# Mutating a minibinder against a DUF3703 protein

The target is a DUF3703 domain-containing protein from Sphingomonadales.

Target sequence: MKPSHPSSSIPHLVDAELARHRAAARVGDVGGAWWALERAHILSQPRLPLHLRVHWSMLIYALRLHDLREVAGQVARLALAPLAAMTGRVPVGNTGRSNVSAFRPMPIPDDLRSVMDGGPR

Starting binder: QSLAYRLGRFAYRNYQYRRYGQPAPYHDRYFRRVDYNSPEWRARIREYYDRYGRRDPEFRRAYREYQRRAR

The two are predicted to dock like this:
């Protein structure tokens, strides 16, 4: 039914996932709130400013949850992200959470893969 | 109140297991402050029940009691 729109660009999609994160966090859906951040992280990987913004959002959420392990992990990822961008060693599909290695590629969700493989919009 | 809290923690624990195969971090202080009466939270926990939770007898019992008290 719907035609494609320019609003499907990567920065716009990241903003949409961050909005979904805020909505889920507001009502206490912690799993949904992390799922949106993880999706935003995957989408943001090619664009360092977006990537840093997503990690910042993850840090703030971890602080609200009082999850000190996640806080420490997000601080480390904020420090590592510029280095990863400089070296070109980006672990595609990584969710950005502290419970996975920052260097491990991971499967990309099918709906995100379609958007990312379809090229920038 | 404590019943809704346990449902929320269970749903988050299940998310962590499905996604990572790992136990969920303990967010006790945060979950005690959630507004479990909001329509949005009720919709999300109902969706969880329909997809996953009703297969677990402990969750099903807690969810039915939660519904009774919400009336």
């Amino acid at each position: 039914m719907k035609p494609s729109h320019p609003s499907s660009s990567i920065p716009h999609l990241v903003d949409a996932e961050l909005a979904r994160h805020r909505a889920a966090a507001r009502v206490g859906d912690v799993g949904g709130a992390w799922w949106a951040l993880e999706r935003a992280h995957i989408l943001s990987q090619p664009r360092l400013p977006l990537h840093l913004r997503v990690h910042w959002s993850m840090l703030i959420y971890a602080l609200r949850l009082h999850d000190l392990r996640e806080v420490a992990g997000q601080v480390a990822r904020l420090a590592l992200a510029p280095l990863a961008a400089m070296t070109g060693r980006v672990p595609v599909g990584n969710t950005g959470r502290s419970n996975v290695s920052a260097f491990r590629p991971m499967p990309i969700p099918d709906d995100l893969r379609s958007v990312m493989d379809g090229g920038p919009r | 109140q404590s019943l809704a809290y346990r449902l929320g923690r269970f749903a988050y624990r299940n998310y962590q297991y499905r996604r990572y195969g790992q136990p969920a971090p303990y967010h006790d202080r945060y979950f005690r402050r959630v507004d479990y009466n909001s329509p949005e939270w009720r919709a999300r926990i109902r969706e969880y029940y329909d997809r996953y939770g009703r297969r677990d007898p402990e969750f099903r019992r807690a969810y039915r009691e939660y519904q009774r008290r919400a009336r």

All structures and all effects on binding described here are computed, not measured.

## Helix 3 and the target's G28 loop

Problem 1. Binder W41 rests on target G28. Will W to F at position 41 weaken binding?

Solution. Yes, predicted binding is weaker, with no reliable placement. The smaller ring may cover this loop less well.

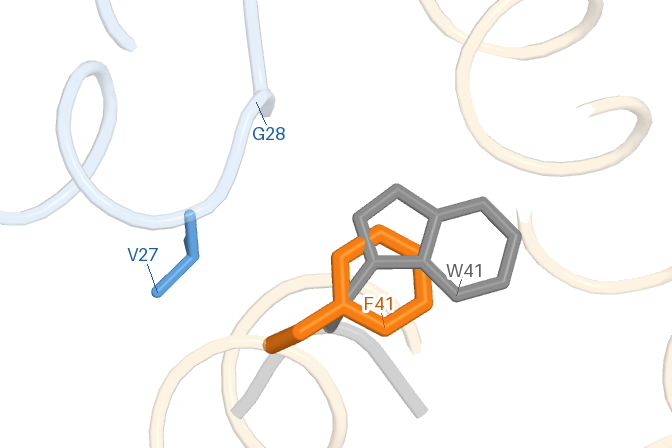
W to F at position 41 near target V27 and G28, with the old side chain gray, the new orange and target residues blue. The close-ups each come from a single predicted structure, whose polar contacts are dashed; the discussion ignores those that don't recur across predictions.

Problem 2. Does E in place of W at position 41, against the same target glycine, disrupt association?

Solution. Yes, modelled association suffers and the pose is uncertain. Both replacements suggest that tryptophan's bulk is useful, and W41 stays.

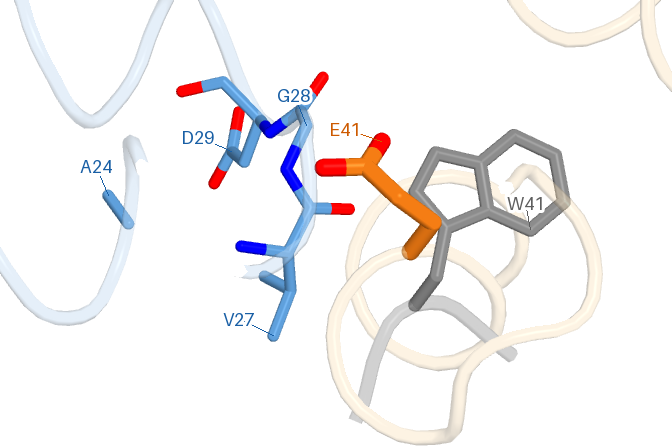
W to E at position 41, overlaid near target V27, G28 and D29.

## Helix 1 and the target's W35 and E38

Problem 3. Binder Y12 touches target V30, G31 and W34; binder Y15 touches target G31, W34 and W35 and hydrogen-bonds to E38. How does Y to F at positions 12 and 15 compare with the start?

Solution. It probably underperforms, and no clear pose emerges. Phenylalanine keeps the ring, so at least one hydroxyl seems to matter.

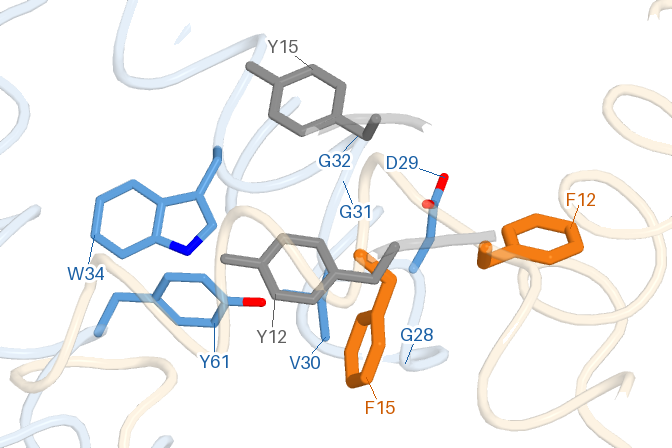
Y to F at positions 12 and 15, overlaid near target V30, G31 and W34.

Problem 4. Binder Y15 and Y20 both hydrogen-bond to target E38, and Y20 also to target T95. Do Y to M at position 15 and Y to E at position 20 help or hurt?

Solution. They hurt predicted binding, leaving placement unresolved. Lost rings or repulsion from target E38 could be responsible.

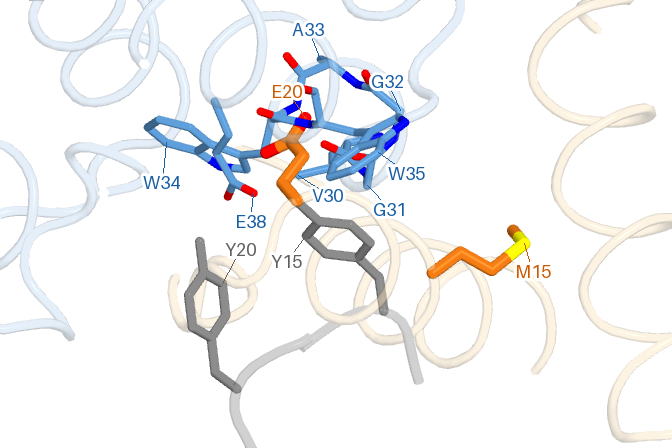
Y to M at position 15 and Y to E at position 20, overlaid near target W34, W35 and E38.

Problem 5. Binder R19 lies against target W35 and forms a salt bridge with E38. Will R to M at position 19 bind worse?

Solution. Yes, it is expected to, and its pose is unsettled. Methionine is long but neutral, suggesting that the charge matters. The start remains the best design so far.

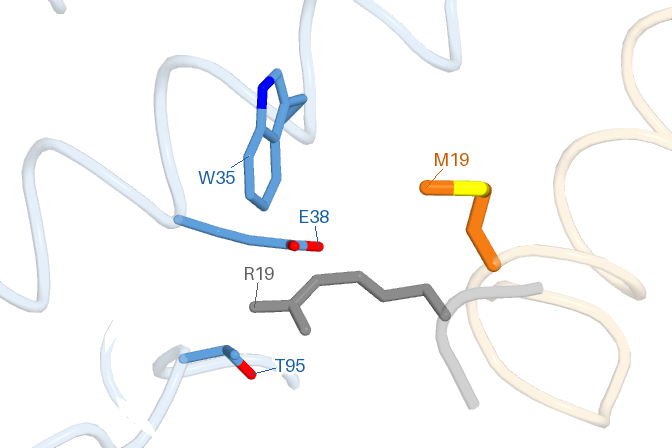
R to M at position 19, overlaid near target W35, E38 and T95.

## The target's G28 and D67 loops

Problem 6. Binder G8 makes no lasting target contact. Does G to N at position 8 disrupt association?

Solution. No, predicted association improves, and the mutation is kept. Binder N8 hydrogen-bonds to the backbone of target G28, plausibly adding an anchor that glycine, lacking a side chain, cannot supply.

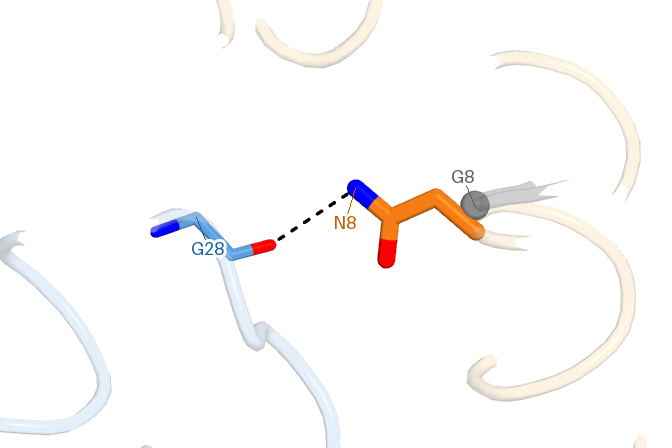
G to N at position 8 beside target G28.

Problem 7. Binder P25 grazes target D67. How does P to Y at position 25 compare with the best design so far?

Solution. It probably outperforms it and is carried forward, although Y25 finds no stable contact. The binder shifts: its R19 gains hydrogen bonds to the backbone of target G93 and P107 and meets P109. Meanwhile, binder N8 loses its bond, and Y12 leaves target V30 and W34. This trade does not clearly explain the gain.

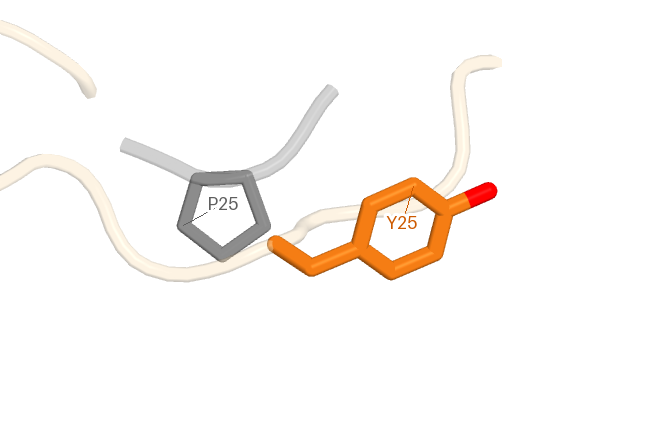
P to Y at position 25, with the old binder laid onto the new pose.

## Around the target's W35 and N99

Problem 8. Binder Y20 bonds to target E38 and T95 and touches N99, V100 and M106; binder Y48 brushes target W35. Do Y to P at position 20 and Y to F at position 48 help or hurt?

Solution. They hurt badly in the prediction, which gives no dependable pose. Proline removes a well-connected ring and may distort helix 1, though its effect is not isolated.

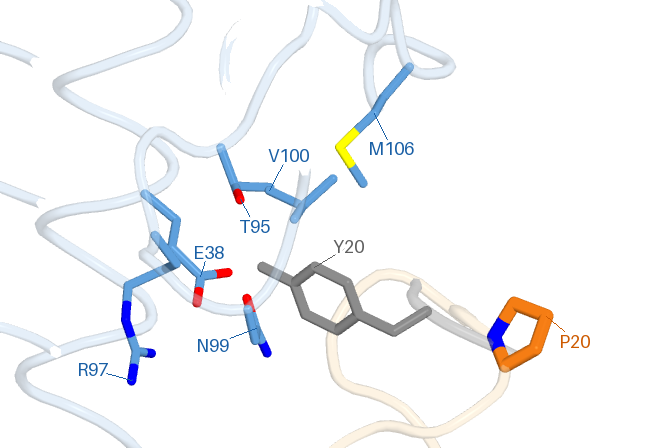
Y to P at position 20, overlaid near target E38, T95 and N99.

Problem 9. Binder Y52 leans on target W35. Will Y to V at position 52 weaken binding?

Solution. Yes, computed binding weakens, so Y52 stays. Valine, probably too short, holds no target contact. The binder also shifts, reversing the contact trade of step 7.

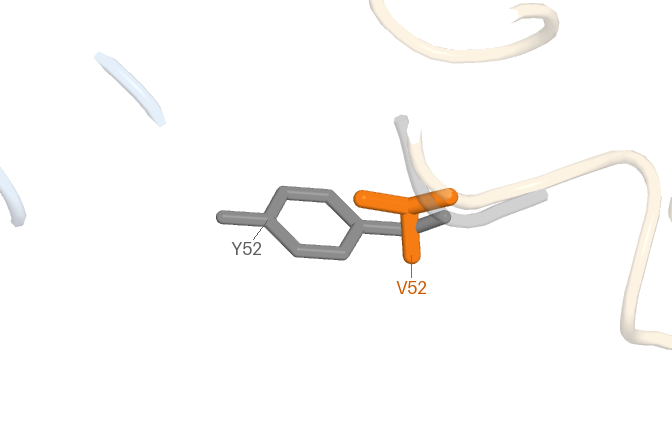
Y to V at position 52, with the old binder laid onto the new pose.

Problem 10. Binder N8 now only grazes target D29, while binder R44 salt-bridges to it and touches target G32 and W35. Do N to G at position 8 and R to G at position 44 disrupt association?

Solution. Yes, modelled association falls sharply, and placement is doubtful. Losing the salt bridge and loosening two helices with glycine may both contribute.

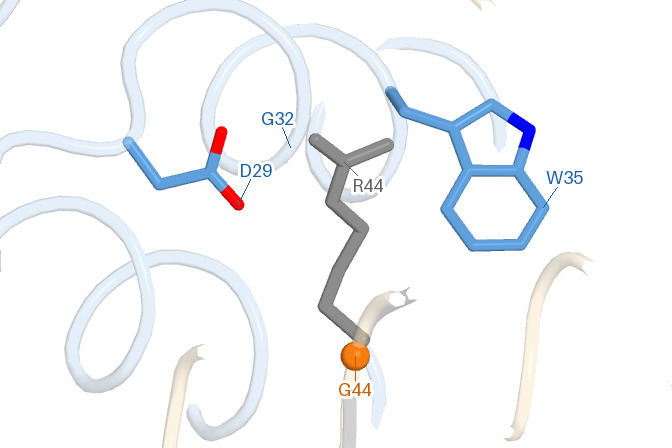
R to G at position 44, overlaid near target D29, G32 and W35.

Problem 11. Binder Q16 skims target N99, and binder A70 has no regular target contact. How do Q to V at position 16 and A to L at position 70 fare against the best design so far?

Solution. They probably outperform it, and both are kept. V16 likewise skims target N99, and L70 stays clear. The contacts shift as in step 9, which fared worse, so they leave this gain unexplained.

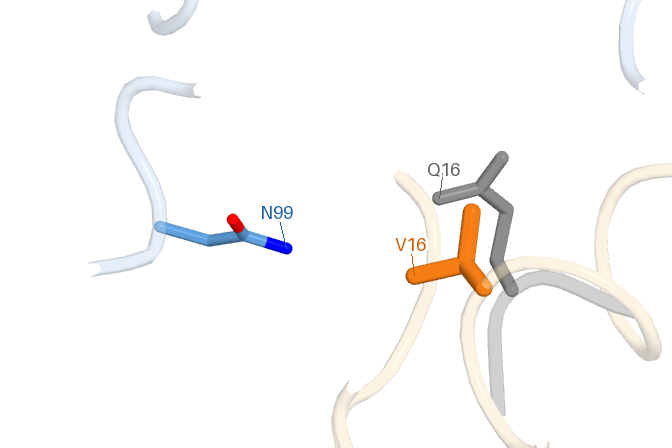
Q to V at position 16 near target N99, with the old binder laid onto the new pose.

Problem 12. Binder Y15 and R19 both engage target W35 and E38. Do Y to F at position 15 and R to T at position 19 help or hurt?

Solution. They greatly hurt predicted binding, with no trustworthy pose. Removing both a hydroxyl and a positive charge from beside target E38 is the likely cost, consistent with steps 3 and 5.

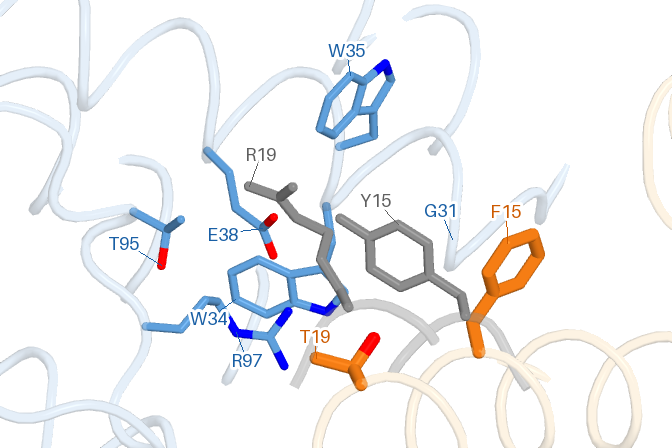
Y to F at position 15 and R to T at position 19, overlaid near target W35 and E38.

Problem 13. Binder Q22 hydrogen-bonds to the side chain and backbone of target N99; binder A62 has no persistent target contact. Will Q to A at position 22 with A to L at position 62 bind worse?

Solution. Yes, far worse by prediction, and the pose is unclear. Either the lost bonds or extra bulk in helix 4 could be responsible.

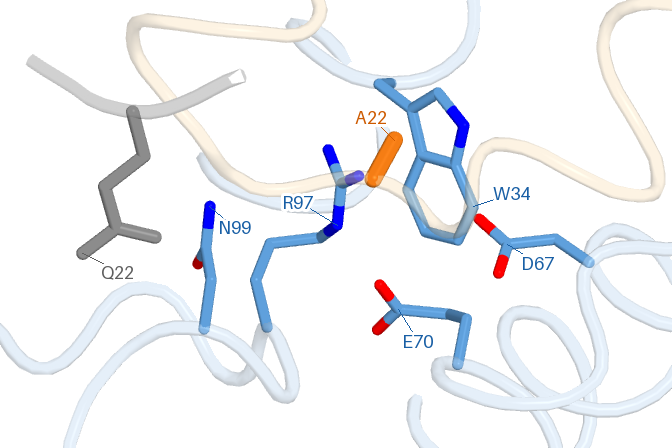
Q to A at position 22, overlaid near target R97 and N99.

Problem 14. Binder R19 engages target W35 and E38, and binder E40 touches target V27. Do R to G at position 19 and E to R at position 40 disrupt association?

Solution. Yes, computed association is severely disrupted, without a settled placement. The lost salt bridge fits earlier steps, but the charge reversal may add harm.

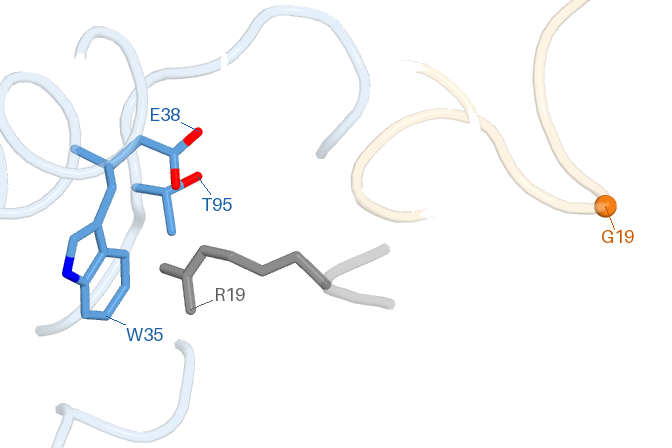
R to G at position 19, overlaid near target W35, E38 and T95.

Problem 15. Binder V16 brushes target N99, to which binder Q22 hydrogen-bonds. How do V to Q at position 16 and Q to A at position 22 compare with the best design so far?

Solution. They probably outperform it and are carried forward. Restored Q16 hydrogen-bonds to target R97, while A22 scarcely reaches target N99. Binder Y15 gains packing against target W34 and a bond to the W35 backbone; binder Y12 loses a bond to target R97, and Y20 its packing against target T95. Since A22 is tolerated here, either L62 caused the trouble in step 13 or Q16 compensates.

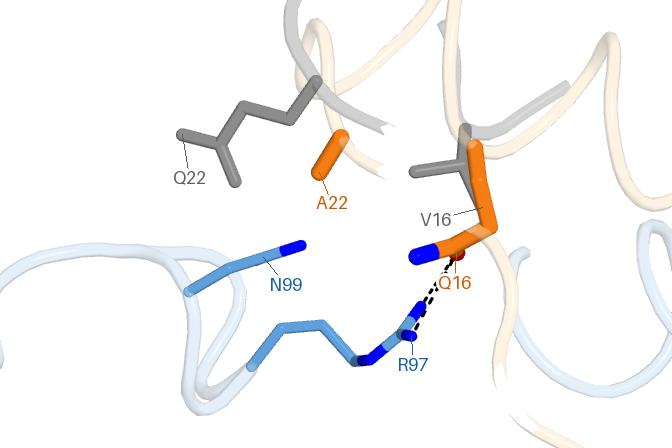
V to Q at position 16 and Q to A at position 22 near target R97 and N99.

## The salt bridges of helices 1 and 3

Problem 16. Binder H27 touches target H66; binder R44 lies on target A24 and V27 and salt-bridges to D29. Do H to D at position 27 and R to G at position 44 help or hurt?

Solution. They are predicted to hurt greatly, leaving no convincing pose. The parallel with step 10 implicates R44, though it is never changed alone.

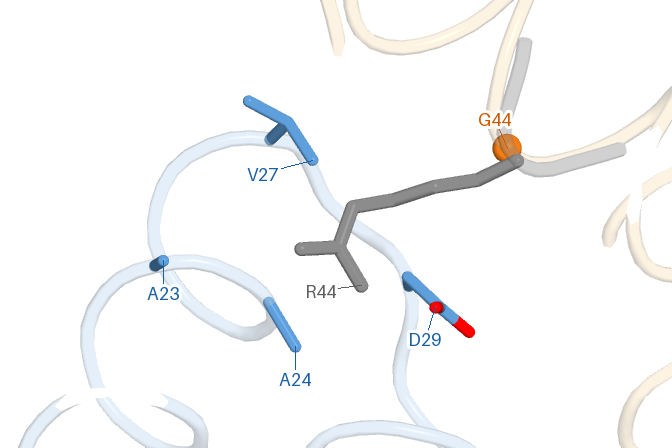
R to G at position 44, overlaid near target A24, V27 and D29.

Problem 17. Binder R19 pairs with target E38, and binder E40 now with target R26. Will R to P at position 19 with E to S at position 40 bind worse?

Solution. Yes, expected binding is much weaker and placement is uncertain. Neither replacement can form a salt bridge, and proline probably strains helix 1.

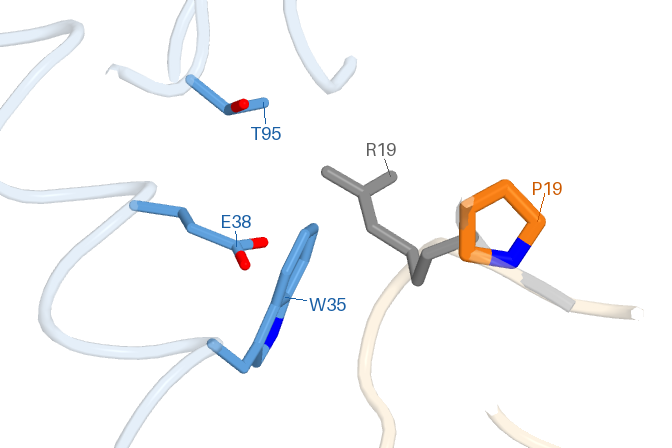
R to P at position 19, overlaid near target W35, E38 and T95.

## The whole interface

The best design comes from step 15 and differs from the start by N8, A22, Y25 and L70. It is predicted to bind far better, with a confidently modelled interface.

Final binder: QSLAYRLNRFAYRNYQYRRYGAPAYYHDRYFRRVDYNSPEWRARIREYYDRYGRRDPEFRRAYREYQRRLR

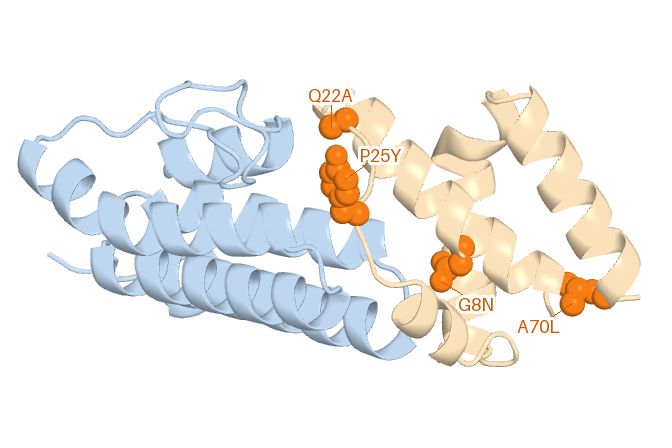
The final complex, target pale blue and binder pale orange, with side chains that differ from the start as orange spheres.

The predictions favor a binder whose helix 1 combines packing with polar bonds: tyrosines at positions 12, 15 and 20 and arginine at 19, together covering target W34 and W35 and surrounding E38. Glutamine at binder position 16 can reach target R97.

Around target R26 to D29, they favor asparagine at binder position 8 and, less certainly, arginine at 44 and glutamate at 40. The binder's large aromatics W41 and Y52 also appear worth keeping, although neither holds a steady contact in the final model.

They disfavor stripping hydroxyls or positive charge from the partners of target E38 and, judging from paired mutations, placing an acid beside it or putting glycine or proline into the contacting helices.